# Mutating a minibinder against an ArpU family transcriptional regulator

The target is an ArpU family transcriptional regulator from Bacillales, or possibly one domain of it.

Target sequence: MQDLLVNIDGKATQDAVEDTLRQYRTYMLTTHEEMMPSITAKYTLEMPNYSNIKQSSVENAAVKMADFKQEYLRFLKWFNRGFCKLSKIERQIIFMAYLEVEPMYNYEIYTEMRMSESKYYRIRRRALYKLAIGLGIEVYEHEGVKE

The binding site is largely helical, mixing aromatic and aliphatic side chains with charged ones. A 72-residue minibinder meets it with its first and third helices.

Starting binder: MSDEEVMAAILMVARLALEEGGPEAGREVYERLVAENGLSEEELEDVEFIFQFFLFFFSIRSSRRRRRRRRR

Structure prediction before any mutation:
Amino acid sequence: MQDLLVNIDGKATQDAVEDTLRQYRTYMLTTHEEMMPSITAKYTLEMPNYSNIKQSSVENAAVKMADFKQEYLRFLKWFNRGFCKLSKIERQIIFMAYLEVEPMYNYEIYTEMRMSESKYYRIRRRALYKLAIGLGIEVYEHEGVKE
Amino acid sequence: MSDEEVMAAILMVARLALEEGGPEAGREVYERLVAENGLSEEELEDVEFIFQFFLFFFSIRSSRRRRRRRRR
């Protein structure tokens, strides 16, 4: 438990958590094909009729895939530990607002969840704040050097 | 394979099964792969935690836009 200090910069904190959500979305959406070359090989994929495929290109793809798997698991574990501190309804809102393949407009979300607009924005704002704190990415204000 | 590679492979394959065949197929594949690999309790908790999020996201997506790949 940390002793929280004076001022969290609300705008900068929201920007940080939205950037993190964008990165998470990228991991969740990237690469059915890029993540799955070994599964594709397991399912007996036929090679294209390209006689000039270079061996170094194949080795580079394999190396990138190994690095991606390690970053993938590490990022997902870290993000999900923070995300699980949200309530179920908070997680639903964050998913619909930030993590969908096609972003939903806010009115579509609160209409689908059958909640008032004011309740929706209150919960969403709280969810973003809780997520930022849970991930440890909140941004603090710098005071008093300049205006 | 390292323990992290096993965990990632379980999750990637189970996610594919979930996306292709729905939650019953995904859970069946997930449970089989977990049983076939000797994960520690901590590792099992981690993969179960992540897999539950895959199920949660799938349920939200399917309730909005139902696209049958195969109706069983």
């Amino acid at each position: 438990m940390q002793d929280l200090l004076v001022n969290i910069d609300g705008k900068a904190t929201q920007d940080a958590v939205e950037d993190t959500l964008r990165q998470y979305r990228t991991y969740m959406l990237t690469t059915h094909e890029e993540m799955m070359p070994s599964i594709t090989a397991k399912y007996t994929l036929e090679m294209p009729n390209y006689s000039n495929i270079k061996q170094s290109s194949v080795e580079n793809a394999a190396v990138k895939m190994a690095d991606f798997k390690q970053e993938y698991l590490r990022f997902l574990k870290w993000f999900n530990r923070g995300f699980c501190k949200l309530s179920k309804i908070e997680r639903q809102i964050i998913f619909m607002a930030y993590l969908e393949v096609e972003p939903m407009y806010n009115y579509e979300i609160y209409t689908e969840m059958r909640m008032s607009e004011s309740k929706y924005y209150r919960i969403r704002r709280r969810a973003l704040y809780k997520l930022a704190i849970g991930l440890g990415i909140e941004v603090y204000e710098h005071e008093g050097v300049k205006e | 394979m390292s323990d992290e590679e096993v965990m990632a492979a379980i999750l990637m394959v189970a996610r594919l099964a979930l996306e292709e065949g729905g939650p019953e197929a995904g859970r069946e594949v997930y449970e089989r792969l977990v049983a076939e690999n000797g994960l520690s309790e901590e590792e099992l908790e981690d993969v179960e935690f992540i897999f539950q999020f895959f199920l949660f996201f799938f349920s939200i997506r399917s309730s909005r836009r139902r696209r049958r790949r195969r109706r069983r």

Binder helix 1 lies against target M28, H32, M35 and L73, while helix 3 runs from target K77 past F83 and F95 to E100 and E112. All structures and binding effects here are computed, and none is measured. Each mutant is made from and compared with the parent, the best design up to that point.

1. Is the F53T mutant likely to gain or lose affinity for the target? It is predicted to gain affinity. Binder F53, in helix 3, rests against target N80 and F83. The much smaller threonine still reaches F83 and forms a hydrogen bond with N80, so it may suit this partly polar spot better than a bulky ring does. Binder M1, A8 and V13 also pick up contacts with target E59, M65 and I53, respectively. This mutant becomes the parent.

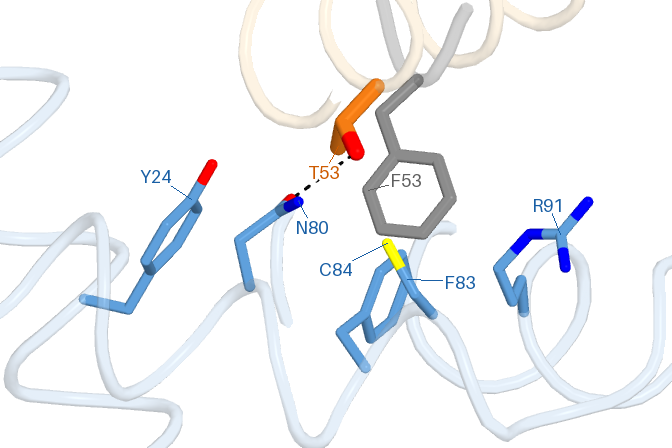
Binder F53T near target Y24, N80, F83, C84 and R91, with the old side chain gray, the new one orange and target residues blue. In every panel, a dashed line is a polar contact in that particular model; the discussion ignores those that don't recur across predictions.

2. Is the effect of F57Q on affinity positive, negative, or null? The predicted effect is strongly negative. Binder F57, a turn further along helix 3, sits among target Y24, F83, F95 and L99. With glutamine there, the binder cannot be placed reliably, so no new contacts can be described. A flexible polar amide is probably a poor substitute for a ring in this hydrophobic pocket. The parent keeps F57.

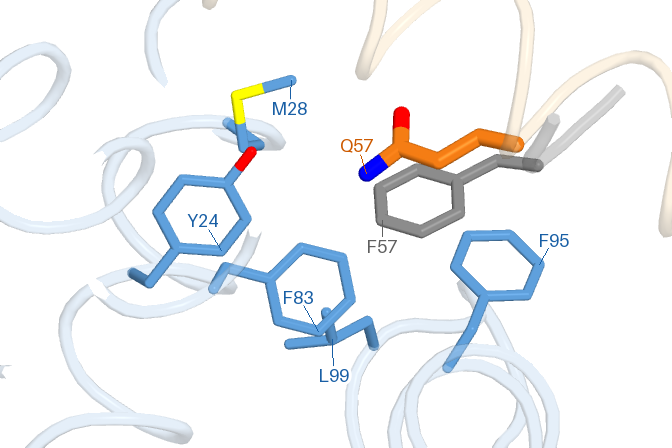
Binder F57Q with target Y24, M28, F83, F95 and L99.

3. How does F57Y affect the binder's recognition of the target? Recognition is predicted to suffer. Tyrosine keeps the pocket contacts of phenylalanine and adds a hydrogen bond to target Y24. Elsewhere, binder A8 gains target K69, while binder M1 loses target E59 and A62, and binder A9 loses target V58. The new bond may not repay the cost of burying a hydroxyl among nonpolar groups. The mutation is dropped.

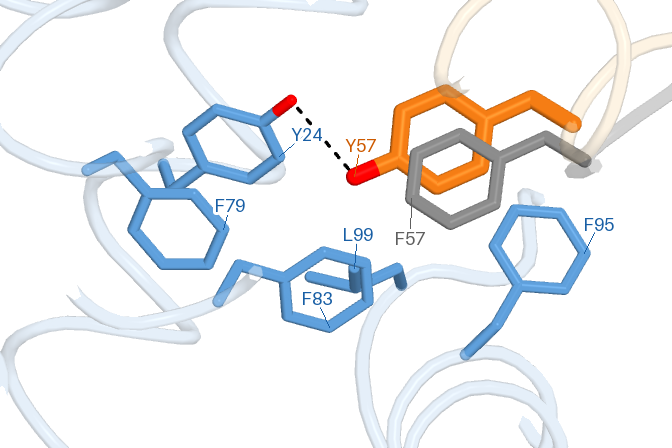
Binder F57Y with target Y24, F79, F83, F95 and L99.

4. Is T53V harmful or helpful? Apparently neither, as predicted binding is about the same. Valine resembles threonine in shape but has no hydroxyl, so it keeps the contact with target F83 and gives up the hydrogen bond to N80. The binder shifts, its M12 meeting target F68 while its M1 and A8 lose contacts. This suggests that a compact, branched shape matters more here than the hydrogen bond. T53 stays.

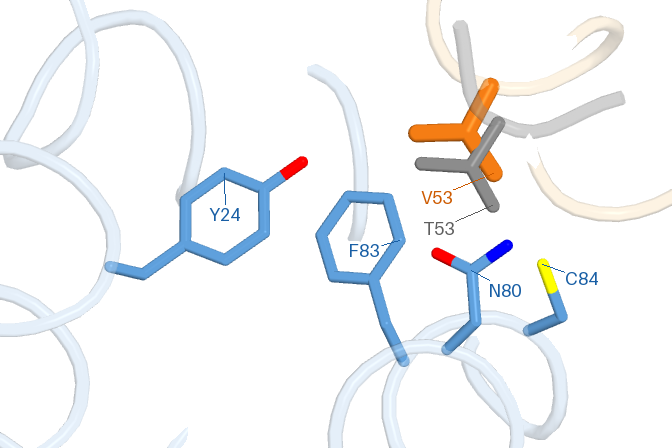
Binder T53V with target Y24, N80, F83 and C84.

5. Would you rate F56Y as positive, negative, or null for affinity? Most likely negative, by the prediction. Binder F56, in helix 3, lies against target K88, R91 and Q92, whose long side chains offer a ring some hydrocarbon surface. Tyrosine retains only R91. Binder E5 and A8 gain target K69, but binder M12 loses target M35, and binder R32 loses its packing and backbone hydrogen bond with target I53. The hydroxyl may disturb how the ring sits, and F56 is kept.

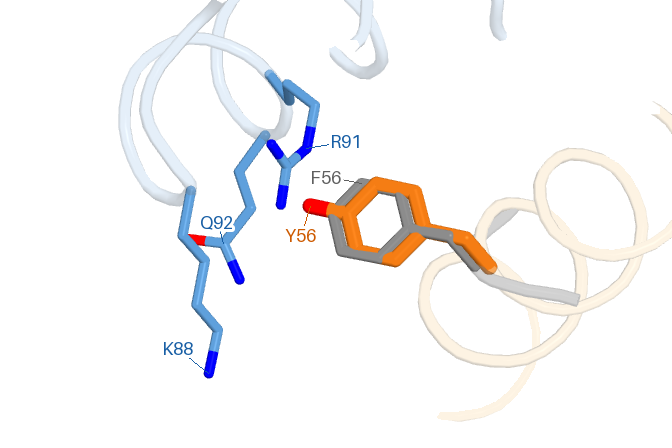
Binder F56Y with target K88, R91 and Q92.

6. If the binder carried E19M, would its binding get stronger? Yes, it is predicted to get much stronger. Binder E19, in helix 1, forms a hydrogen bond with target H32, whereas methionine has no lasting partner on the target. Binder A8 and M12 now meet target K69, and M12 also meets target F68, while contacts with target E59, A61 and M65 disappear. The local contacts do not explain so large a gain, though removing a charge may let helix 1 settle more favorably. The new parent is E19M/F53T.

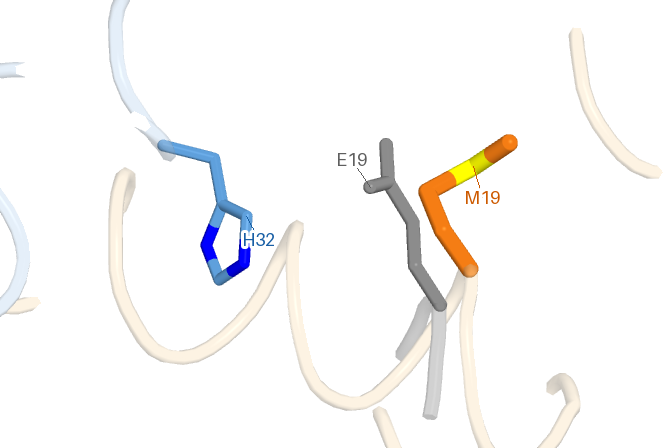
Binder E19M with target H32.

7. Is T53N likely to raise or lower affinity? It is expected to lower it sharply. Like threonine, asparagine forms a hydrogen bond with target N80 and touches F83, although neighboring binder F54 loses target M28. Those contacts hardly account for the size of the drop. Threonine and valine both branch at the beta carbon, unlike asparagine and phenylalanine, so shape is again the plausible reason. The parent is unchanged.

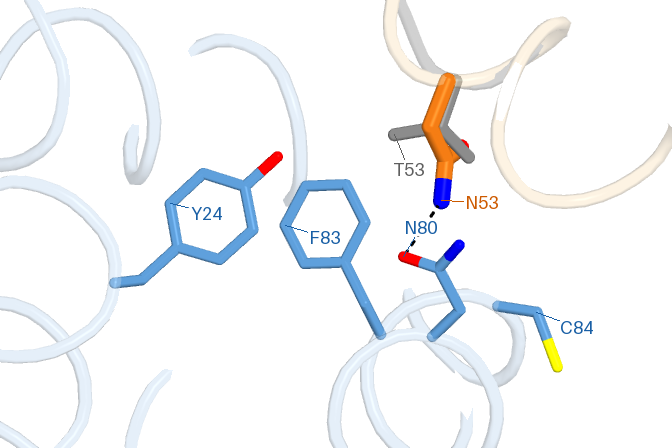
Binder T53N with target Y24, N80, F83 and C84.

8. With M19 now in the parent, is the effect of F57Q positive, negative, or null? It is computed to be strongly negative. Glutamine forms a hydrogen bond with target Y24 and touches F95, but lacks the ring's packing against Y24, F83 and L99. Binder M12 gains target T31, while binder E5 and F54 lose target A66 and M28, respectively. A polar bond seems unable to replace a filled pocket, and F57 remains.

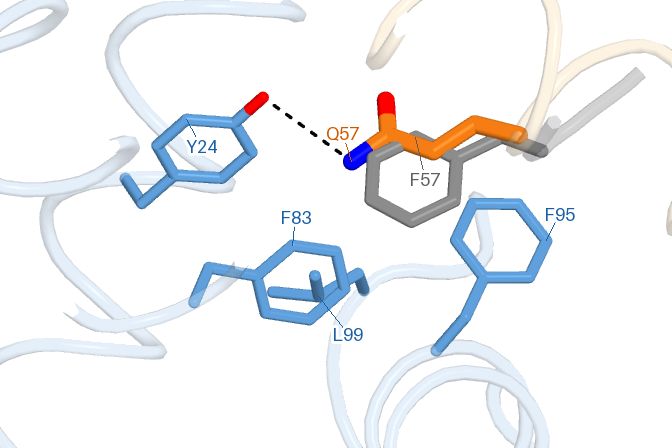
Binder F57Q with target Y24, F83, F95 and L99.

9. What does M7Q do to recognition of the target? Modelled recognition suffers badly. Binder M7, in helix 1, leans on target L73. Glutamine keeps that contact and adds a hydrogen bond to target K77, but the binder moves: its M12 trades target F68 for M36, and its L16 loses target M36. Methionine's nonpolar chain probably suits the leucine better and helps position the helix. The mutation is set aside.

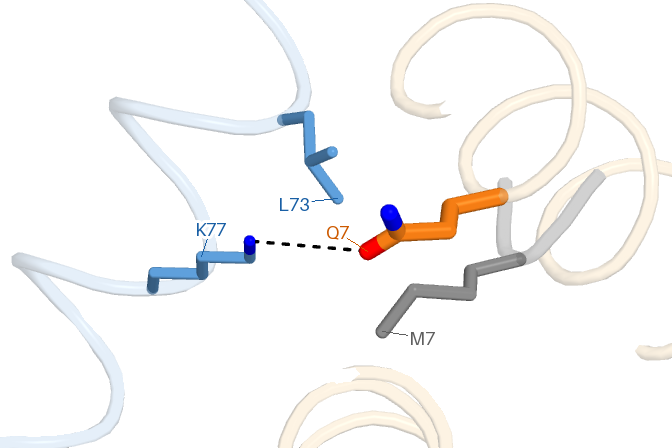
Binder M7Q with target L73 and K77.

10. Does R68T harm or help? Neither, apparently, with computed binding about level. Binder position 68 lies in the arginine-rich end of helix 3, where neither arginine nor threonine touches the target consistently, which probably explains the indifference. Far from the mutation, binder M12 gains target T31 and binder L16 loses target M36. The parent keeps R68.

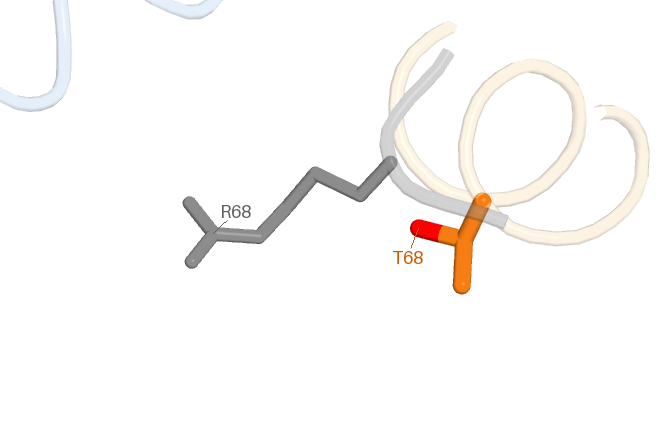
Binder R68T, with no target residue near enough to be drawn.

11. How would you rate L16R for affinity: positive, negative, or null? The prediction is most likely null. Binder L16, in helix 1, sits against target M36, whereas arginine only grazes target E33. Losing the leucine contact seems to cost little, and the opposite charges form no salt bridge. The mutation is not carried forward.

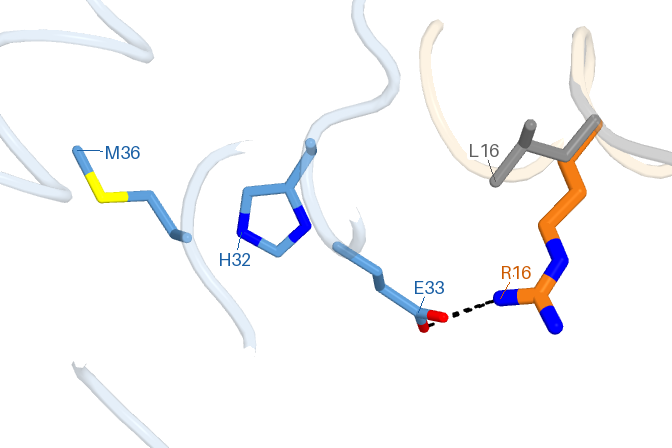
Binder L16R with target H32, E33 and M36.

12. Would a binder carrying E4H bind more strongly? No, binding is predicted to weaken instead. Binder E4, early in helix 1, touches target L73 and forms a salt bridge with target R74. Histidine preserves the packing but, having no negative charge, loses the salt bridge, which is the likeliest cause. E4 stays.

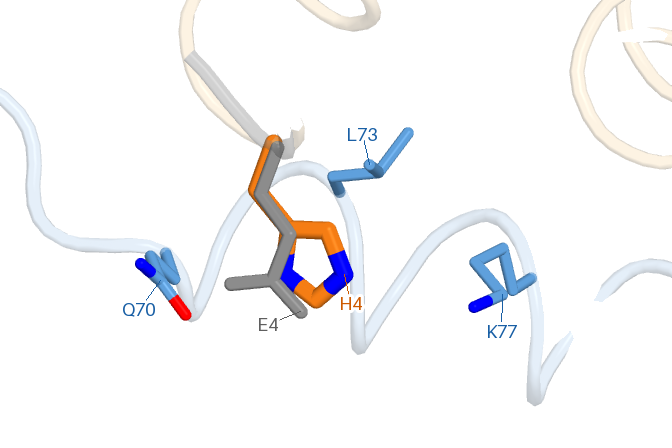
Binder E4H with target Q70, L73 and K77, the old binder overlaid on the new pose.

13. Is the A9D mutant likely to gain or lose affinity? A gain is predicted. In this parent, binder A9 of helix 1 has no consistent contact with the target. Aspartate reaches target K69, resting against it and forming a salt bridge, and binder M12 adds target T31. That last contact also appears in mutants that do not improve, so the charge pair is the more convincing explanation. The parent becomes A9D/E19M/F53T.

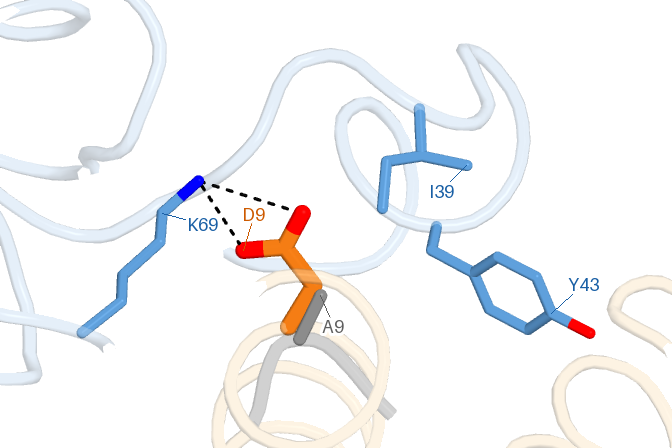
Binder A9D with target I39, Y43 and K69.

14. Does L16A have a positive, negative, or null effect on affinity? The modelled effect is null. Binder L16 now touches target H32 and M36, and the shorter alanine meets M35 instead. Binder E20 gains packing and a hydrogen bond with target H32, while binder R64 loses target M96. These exchanges may roughly cancel, and the parent retains L16.

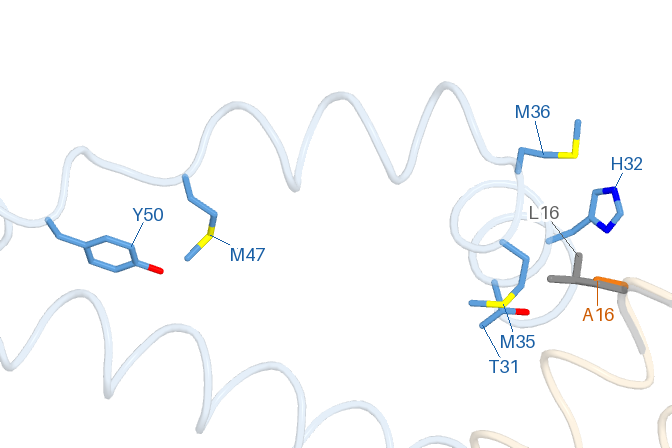
Binder L16A with target T31, H32, M35, M36, M47 and Y50.

15. How well does the binder recognize the target after M1Q? Predicted recognition looks essentially the same. Binder M1, in the loop that opens the chain, only brushes target K69. Glutamine forms a hydrogen bond with target K42, while binder L16 loses target H32. A bond at a chain end, where motion and water compete with it, is probably worth little. The parent stands.

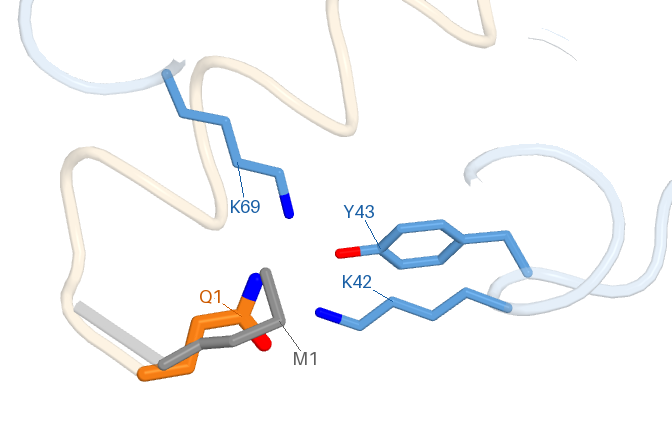
Binder M1Q with target K42, Y43 and K69.

16. In the parent that carries D9, is F57Q harmful or helpful? Apparently harmful, as predicted binding weakens. Glutamine touches target Y24 and F95 and forms a hydrogen bond with Y24, but loses the ring's contacts with F83 and L99. Binder R61 also stops packing against target E100. The salt bridge added in helix 1 does not seem to make the ring dispensable, so F57 is kept.

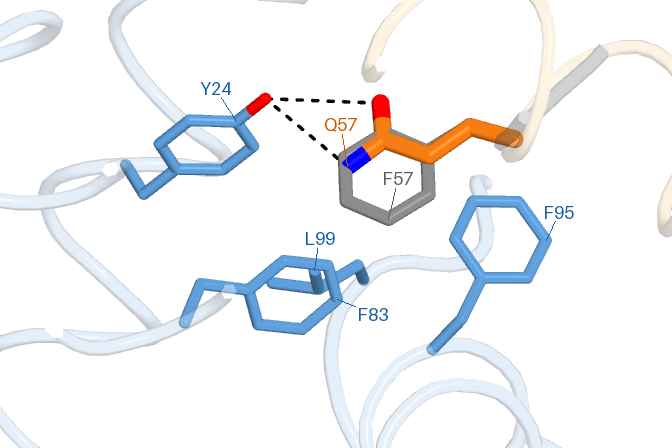
Binder F57Q with target Y24, F83, F95 and L99.

The best design overall is A9D/E19M/F53T, which has a confidently modelled interface and is predicted to bind far better than the starting binder.

Final binder: MSDEEVMADILMVARLALMEGGPEAGREVYERLVAENGLSEEELEDVEFIFQTFLFFFSIRSSRRRRRRRRR

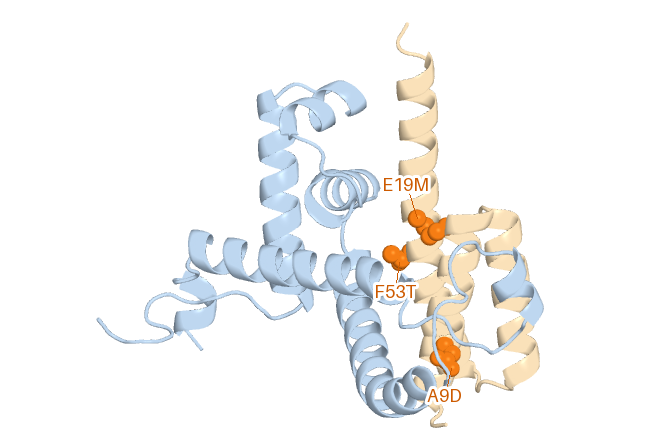
The whole final complex, with the target pale blue, the binder pale orange and the side chains that differ from the start as orange spheres.

In binder helix 3, the predictions favor phenylalanine at 57, filling the pocket of target Y24, F83, F95 and L99, and at 56, against target K88, R91 and Q92. Binder position 53 does best with a small beta-branched residue, threonine or valine, beside target F83. Salt bridges flank this core, from binder D46 to target K77 and from binder R61, R64 and R67 to the acidic patch of target E100 and E112, though no mutant tests them.

In binder helix 1, the predictions favor acidic residues at 4 and 9, facing target R74 and K69, and methionine at 7, against target L73. They strongly prefer methionine to glutamate at 19, for reasons the contacts leave unclear. Binder positions 1, 16 and 68 tolerate the replacements tried. Above all, the predictions argue against making binder positions 7, 56 or 57 more polar, or placing asparagine at 53, even when the new side chain can form a hydrogen bond with the target.